Biochemist: How does the starting design, a 75-residue minibinder, sit on its target, a bacterial IS200/IS605 family transposase?

The target is: MPQSLTKVLLHIVFSTKHRQPLIDPAFEDRLCAYVNGIIHKQGCKLLIAGGTVDHIHLLVSLSKQIFISTLIGHIKRESSIWVKANGGPRDFYWQEGYGVFSIGQSQVQAVTKYIATQKQHHAKQGFQDEFRSFLQRYQVEYDERYVWD

The starting binder is: DEEKMEKMNEKANKLIWFLLEQAEKNGEEVQIYLLFNEKEQKILMGFIIRDKDGKEKTYKIILDPDGNWEFRQLN

Folding the sequences together gives this model.
Amino acid sequence: MPQSLTKVLLHIVFSTKHRQPLIDPAFEDRLCAYVNGIIHKQGCKLLIAGGTVDHIHLLVSLSKQIFISTLIGHIKRESSIWVKANGGPRDFYWQEGYGVFSIGQSQVQAVTKYIATQKQHHAKQGFQDEFRSFLQRYQVEYDERYVWD
Amino acid sequence: DEEKMEKMNEKANKLIWFLLEQAEKNGEEVQIYLLFNEKEQKILMGFIIRDKDGKEKTYKIILDPDGNWEFRQLN
């Protein structure tokens, strides 16, 4: 019996603090490349990153060597420092909260396409509605008062 | 507080890998959700387990930094 099932694929989502539109398209690609470096340094693999001015989606293959929350902490802290040092807003902050959803190998293509088309998707739907849709699709019970910043 | 937050995160991670290993042994599929809520300082974990017959069971676990936890099966 194969032992390949130890691989964990995660769709990670979080926004800028208060959903401020701080991710300028002019540096978004560089931000995602830097995030890829952070993820790789932690022994994980980034399959795709995407987002809009106020949030980011990541599809990540998680290493057994790191906790999910620890990886997200590295991403948020190090990318925030990088943004401030590389022409981004000095008041750039991520929200502290996050959502993580595991996906199966069969879902990789659909999730990749979803992440790749974030700008088209965001033109019709805000981050809050998108995140609520994820919670509903995955049958996650939550308190509306505490989902938002 | 920082030590408590780290222990909460470690507990959540160990539970995730434990459930993944048990599902593999049982031939079950597991889908995992993890949400961190800043105001409550808690981790909400959700698990959907699908057995070999395609029946799904959904579980929720709430963890806090003080070592408290709540478990609920939602069916």
């Amino acid at each position: 019996m194969p032992q390949s099932l130890t691989k964990v694929l995660l769709h990670i989502v979080f926004s800028t603090k208060h959903r401020q539109p701080l991710i300028d398209p002019a540096f978004e690609d560089r931000l995602c490349a830097y995030v890829n470096g952070i993820i790789h340094k932690q022994g994980c693999k980034l399959l795709i990153a995407g987002g809009t001015v106020d949030h980011i989606h990541l599809l990540v293959s998680l290493s057994k060597q790191i906790f999910i929350s620890t990886l997200i902490g590295h991403i948020k802290r190090e990318s925030s420092i990088w943004v401030k040092a590389n022409g981004g807003p000095r008041d750039f902050y991520w929200q502290e909260g996050y959502g993580v959803f595991s996906i199966g190998q069969s879902q990789v293509q659909a999730v990749t396409k979803y992440i790749a088309t974030q700008k088209q998707h965001h033109a019709k739907q805000g981050f809050q509605d998108e995140f609520r849709s994820f919670l509903q699709r995955y049958q996650v019970e939550y308190d509306e008062r505490y989902v938002w910043d | 507080d920082e030590e408590k937050m780290e222990k909460m995160n470690e507990k959540a991670n160990k539970l995730i890998w434990f459930l993944l290993e048990q599902a593999e042994k049982n031939g079950e599929e597991v889908q995992i959700y993890l949400l961190f809520n800043e105001k409550e300082q808690k981790i909400l974990m959700g698990f959907i387990i699908r057995d070999k017959d395609g029946k799904e069971k959904t579980y929720k676990i709430i963890l806090d930094p003080d070592g408290n936890w709540e478990f609920r099966q939602l069916n």

Structural biologist: The binder's first strand pairs with a target strand, joining the backbones of Ile32, Leu34 and Phe36 to the target's Ser102, Val100 and Tyr98. Its first helix lies against the target's Val8, Phe67 and Ile68, and Glu38, in a binder loop, forms a salt bridge with target Lys17. These structures, and every verdict on whether a swap strengthens, weakens or maintains binding, are computed rather than measured.

Biochemist: Call the best design so far the incumbent. How does a binder mutant with lysine in place of Glu24 and arginine in place of Glu38 compare?

Structural biologist: It is predicted to impair binding, and has no reliable placement on the target. Glu24 only grazes the target, whereas Glu38 pairs with target Lys17. Arginine might repel that lysine, but the two swaps cannot be separated.

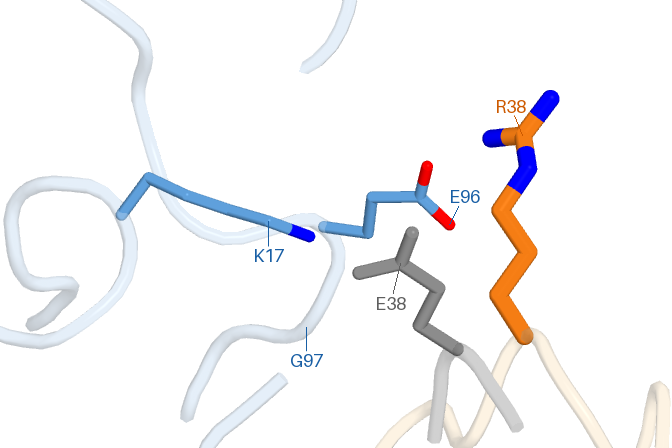
Arginine in place of Glu38, with the old side chain gray, the new one orange, and target Lys17, Glu96 and Gly97 blue. Each close-up shows one of several predicted models, with close polar atoms joined by dashes; the text counts only contacts that most of the models share.

Biochemist: What about alanine in place of Asn13 and asparagine in place of Gln31?

Structural biologist: Together they are predicted to impair binding. Asn13 rests on target Phe67, while Gln31 touches target Tyr138 and hydrogen-bonds to the backbone of Ser102. Shorter side chains may fall short of those partners, though the mutant's position is too uncertain to tell.

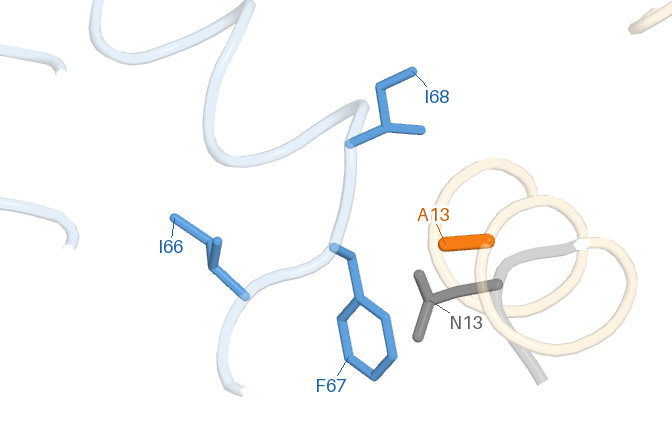
Alanine in place of Asn13, with target Ile66, Phe67 and Ile68.

Biochemist: And leucine in place of Lys60?

Structural biologist: Predicted binding is essentially unchanged, so the starting design stays. On the binder's third strand, lysine brushes target Glu141 and leucine brushes target Val140, suggesting that neither contributes much in this design.

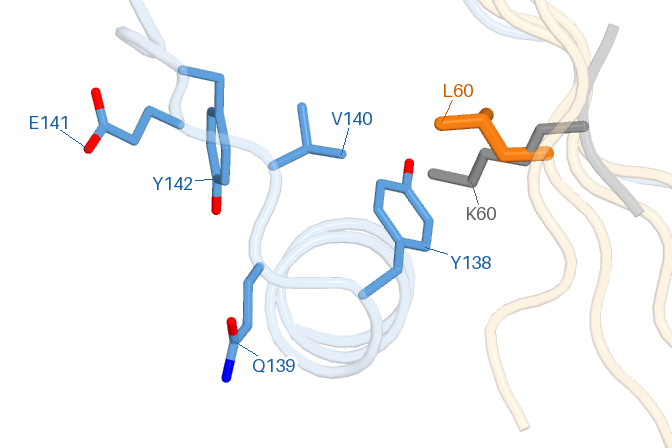
Leucine in place of Lys60, with target residues Tyr138 through Tyr142.

Biochemist: What comes of methionine in place of Leu34 with arginine in place of Leu44?

Structural biologist: This mutant is predicted to improve binding greatly, and becomes the incumbent. Met34 keeps the backbone bond to target Val100 and the contact with Tyr98, and its flexible, nonpolar chain also reaches target Ile68. Arg44, on the second strand, only skims target Glu141, as leucine does, though their opposite charges may attract. Binder Leu35 gains contact with target Val147, and binder Glu38 gains packing and a backbone bond with target Asp149. The credit belongs to the pair of swaps.

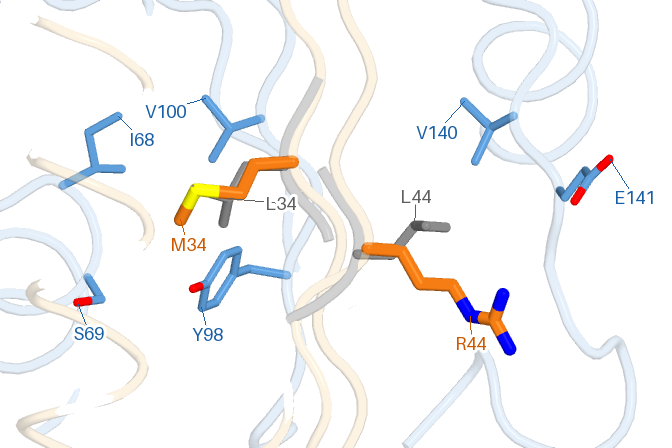
Methionine in place of Leu34 and arginine in place of Leu44, with target Ile68, Tyr98, Val100 and Glu141.

Biochemist: With those kept, how about serine in place of Asn37 and leucine in place of Gly46?

Structural biologist: The combination is predicted to impair binding. Ser37 trades packing against target Tyr146 and Val147 for a hydrogen bond to the Tyr146 backbone, and Leu46 newly reaches target Val140. However, binder Leu35 leaves target Leu135, and binder Arg72 loses its salt bridge to target Glu141. The losses seem to outweigh the gains, whichever swap causes them.

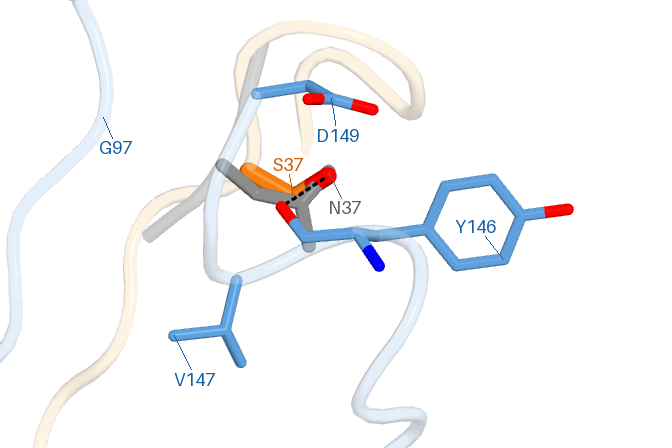
Serine in place of Asn37, with target Tyr146, Val147 and Asp149.

Biochemist: What does serine in place of Phe18 do?

Structural biologist: It leaves predicted binding about level and is not kept. Neither residue at this helix position touches the target steadily, and a new contact between binder Trp17 and target Ser63 makes no evident difference.

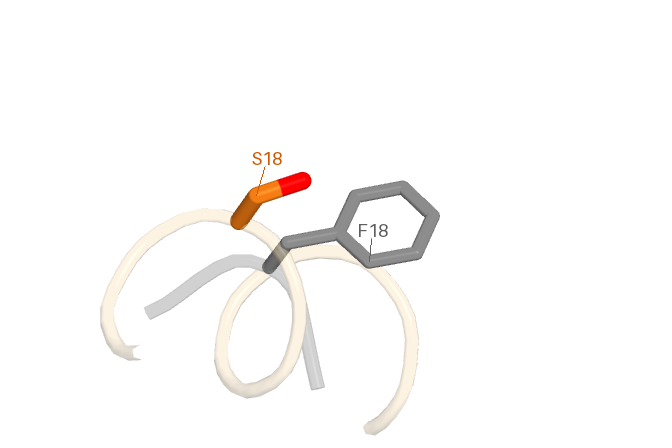
Serine in place of Phe18, with no target residue near enough to draw.

Biochemist: And histidine in place of Asn9?

Structural biologist: That is predicted to impair binding severely. In the incumbent, Asn9 both touches and hydrogen-bonds to target Ser69. Histidine keeps the touch without the bond, perhaps because its ring cannot match the amide's geometry. Binder Glu38 also stops packing against target Asp149, and new contacts from binder Lys39 and Arg44 do not compensate.

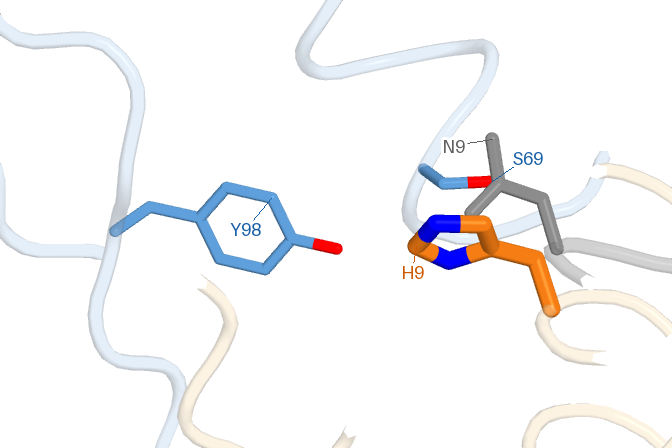
Histidine in place of Asn9, with target Ser69 and Tyr98.

Biochemist: How does serine in place of Lys60 fare?

Structural biologist: The swap is predicted to impair binding sharply. Lys60 now lies against target Glu141 and hydrogen-bonds to the backbone of Gln139, while serine hardly reaches Glu141. Binder Glu38 also loses its hold on target Asp149. Since leucine is tolerated in the starting design, side-chain size may matter more here than charge.

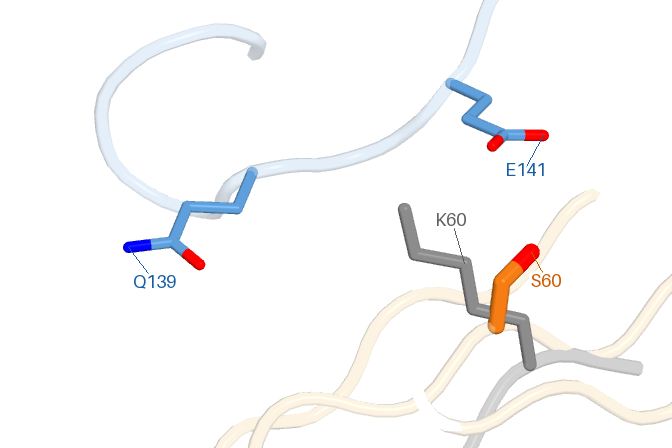
Serine in place of Lys60, with target Gln139 and Glu141.

Biochemist: What about methionine in place of Arg44?

Structural biologist: Predicted binding is much impaired. Methionine settles against target Tyr146, yet binder Leu35 loses target Val147, and binder Glu38 loses its packing and backbone bond with target Asp149. Arginine's faint contact with target Glu141 hardly explains so large an effect, although longer-range attraction to this acidic stretch could contribute.

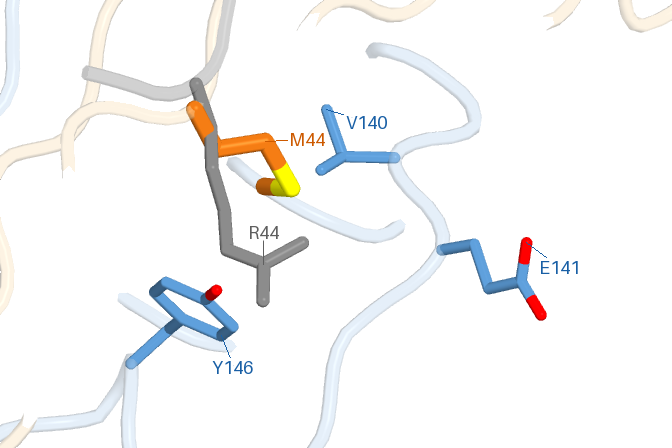
Methionine in place of Arg44, with target Val140, Glu141 and Tyr146.

Biochemist: And the mutant with histidine in place of Asn37?

Structural biologist: It is predicted to impair binding heavily. Histidine retains the packing against target Tyr146 and Val147 and adds a hydrogen bond to the Val147 backbone. Its neighbors suffer, though: binder Phe36 loses target Glu96, and binder Glu38 loses both the salt bridge to target Lys17 and the backbone bond to Asp149. The bulkier ring may displace the loop.

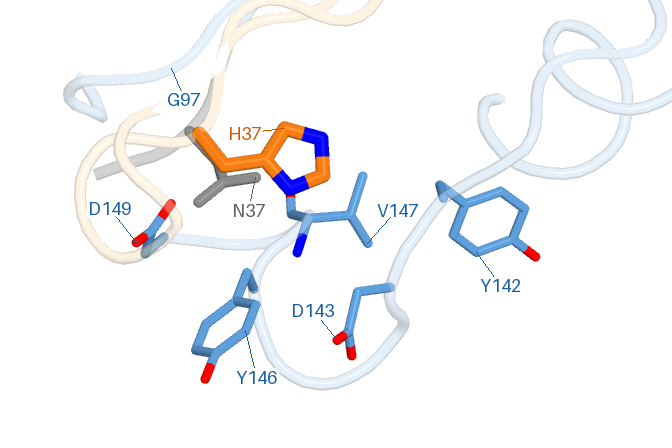
Histidine in place of Asn37, with target Gly97, Tyr146, Val147 and Asp149.

Biochemist: What happens with arginine in place of Glu2?

Structural biologist: Arginine is predicted to improve binding, so it joins the incumbent. Neither residue has a lasting target contact. Further along the helix, Ile16 gains target Ile68 and Trp17 gains target Ser63, while Glu24 loses a hydrogen bond to target Thr6. These indirect shifts offer no clear explanation.

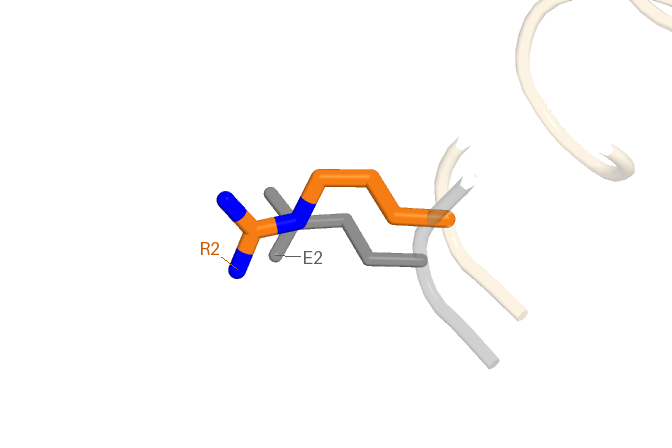
Arginine in place of Glu2, with no target residue close enough to show.

Biochemist: How about histidine in place of Asn13?

Structural biologist: A large impairment of binding is predicted. Both residues rest on target Phe67, but asparagine hydrogen-bonds to the target backbone at Ile68, and histidine at Lys64 and Ile66. Binder Ile16 then loses target Ile68, and binder Trp17 loses target Leu62 and Ser63. Despite gains elsewhere, the helix appears less well seated.

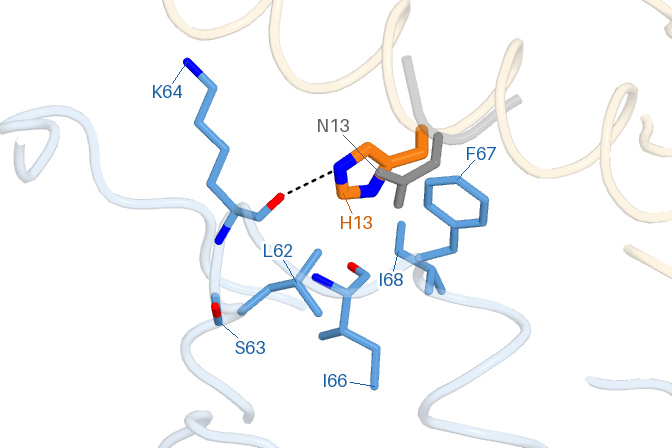
Histidine in place of Asn13, with target Lys64, Ile66, Phe67 and Ile68.

Biochemist: And lysine in place of Met34?

Structural biologist: This swap is predicted to impair binding drastically, leaving no dependable bound arrangement. Met34 nestles against target Ile68 and Tyr98. Lysine is similarly long and flexible, but bringing its charge into that largely nonpolar spot is probably costly.

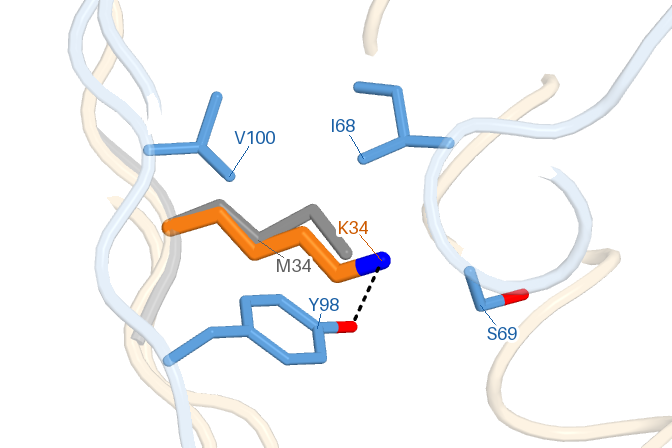
Lysine in place of Met34, with target Ile68, Ser69, Tyr98 and Val100.

Biochemist: What does proline in place of Glu38 give?

Structural biologist: Proline is predicted to impair binding. It still touches target Glu96, but gives up the salt bridge to Lys17 and the packing and backbone bond with Asp149. Its rigid ring and lack of a backbone amide hydrogen may suit this loop poorly. Farther away, binder Asn9 loses its hydrogen bond to target Ser69.

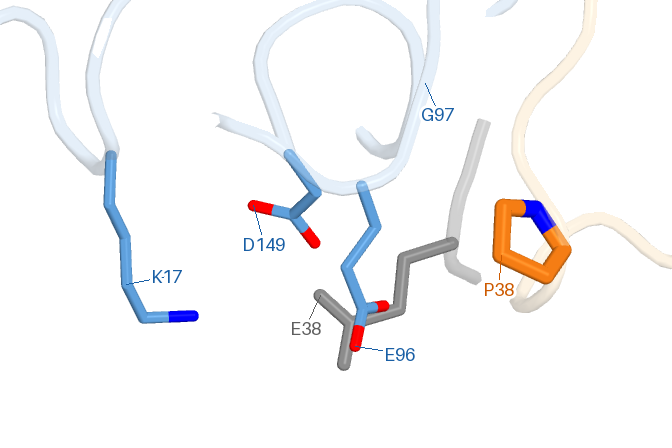
Proline in place of Glu38, with target Lys17, Glu96 and Asp149.

Biochemist: What about proline in place of Met34 together with phenylalanine in place of Glu38?

Structural biologist: They are predicted to impair binding greatly, and the mutant cannot be placed with confidence. Proline probably disrupts strand pairing with target Val100, and phenylalanine cannot form a salt bridge with target Lys17. How much each swap costs is unresolved.

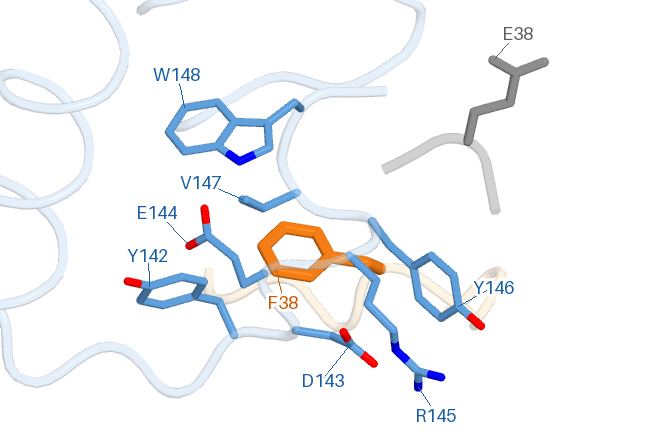
Phenylalanine in place of Glu38, overlaid on the earlier design's pose, with target residues Tyr142 through Trp148.

Biochemist: And threonine in place of Glu70?

Structural biologist: That mutant is predicted to improve binding and takes over as the incumbent. This fourth-strand position has no steady target contact either way, and binder Leu35 merely exchanges target Val147 for Val140. Removing negative charge might help, but the contacts do not account for the gain.

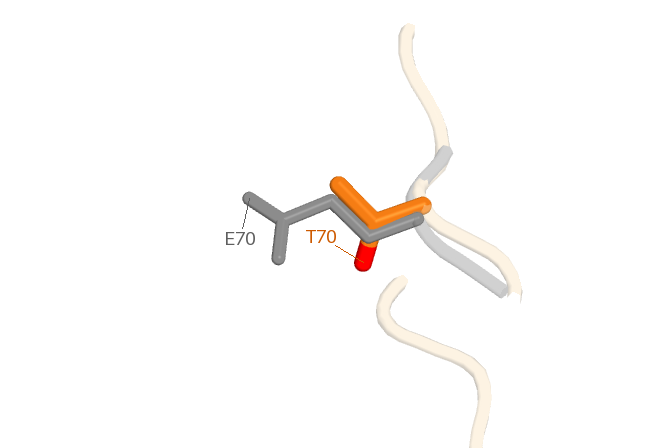
Threonine in place of Glu70, with no target residue within drawing range.

Biochemist: How do glycine in place of Glu38 and leucine in place of Lys60 compare?

Structural biologist: They are predicted to leave binding much the same, so the incumbent stands. Gly38 keeps the backbone bond to target Asp149, shedding both the attraction to target Lys17 and the like-charge approach to Glu96, which may roughly cancel. Leu60 loses the hydrogen bond to target Gln139 but still lies against Glu141. Each keeps something that Pro38 or Ser60 loses, which may explain the tolerance, though one swap could be masking the other.

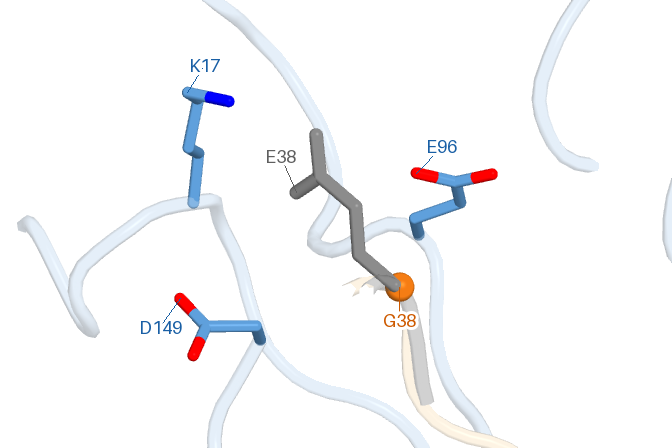
Glycine in place of Glu38, with target Lys17, Glu96 and Asp149.

Biochemist: Which design is best overall?

Structural biologist: The one carrying Arg2, Met34, Arg44 and Thr70. It is predicted to bind far better than the start, with a confidently modelled interface.

Its sequence is: DREKMEKMNEKANKLIWFLLEQAEKNGEEVQIYMLFNEKEQKIRMGFIIRDKDGKEKTYKIILDPDGNWTFRQLN

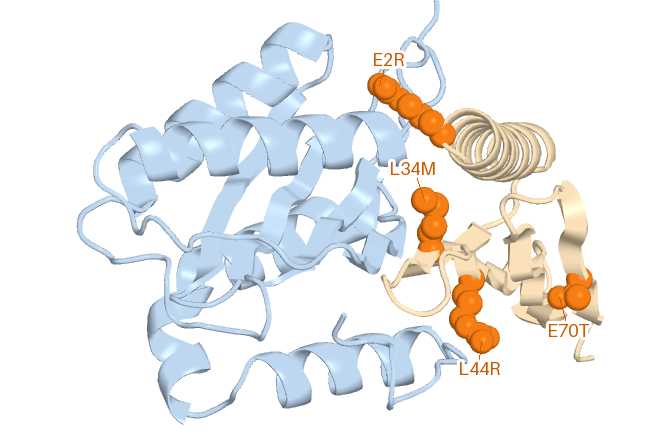
The final complex, with the target pale blue, the binder pale orange, and side chains that differ from the start as orange spheres.

Biochemist: So what does this target want from a binder?

Structural biologist: The predictions favor a strand whose positions 32, 34 and 36 pair with the target backbone from Tyr98 to Ser102. Position 34 suits a nonpolar side chain, with methionine reaching target Ile68. Binder Tyr33 and Leu35 cover the target's hydrophobic Phe101, Phe131, Leu135 and Val140. On the helix, small amides at 9 and 13 are favored for hydrogen bonds to target Ser69 and the Ile68 backbone, while Trp17 spreads over target Val8 and Leu62.

In the binder's loop, they favor asparagine at 37 and a residue at 38 that preserves the backbone bond to target Asp149. Near target Glu141, they favor arginine at 44 and a side chain at 60 large enough to pack, such as lysine or leucine. Away from the interface, arginine at 2 and threonine at 70 are preferred to glutamate, for unclear reasons.

They argue against lysine at 34, proline at 38 and probably 34, histidine at 9, 13 or 37, methionine at 44 and serine at 60. A new local contact can come with weaker predicted binding when other residues lose theirs.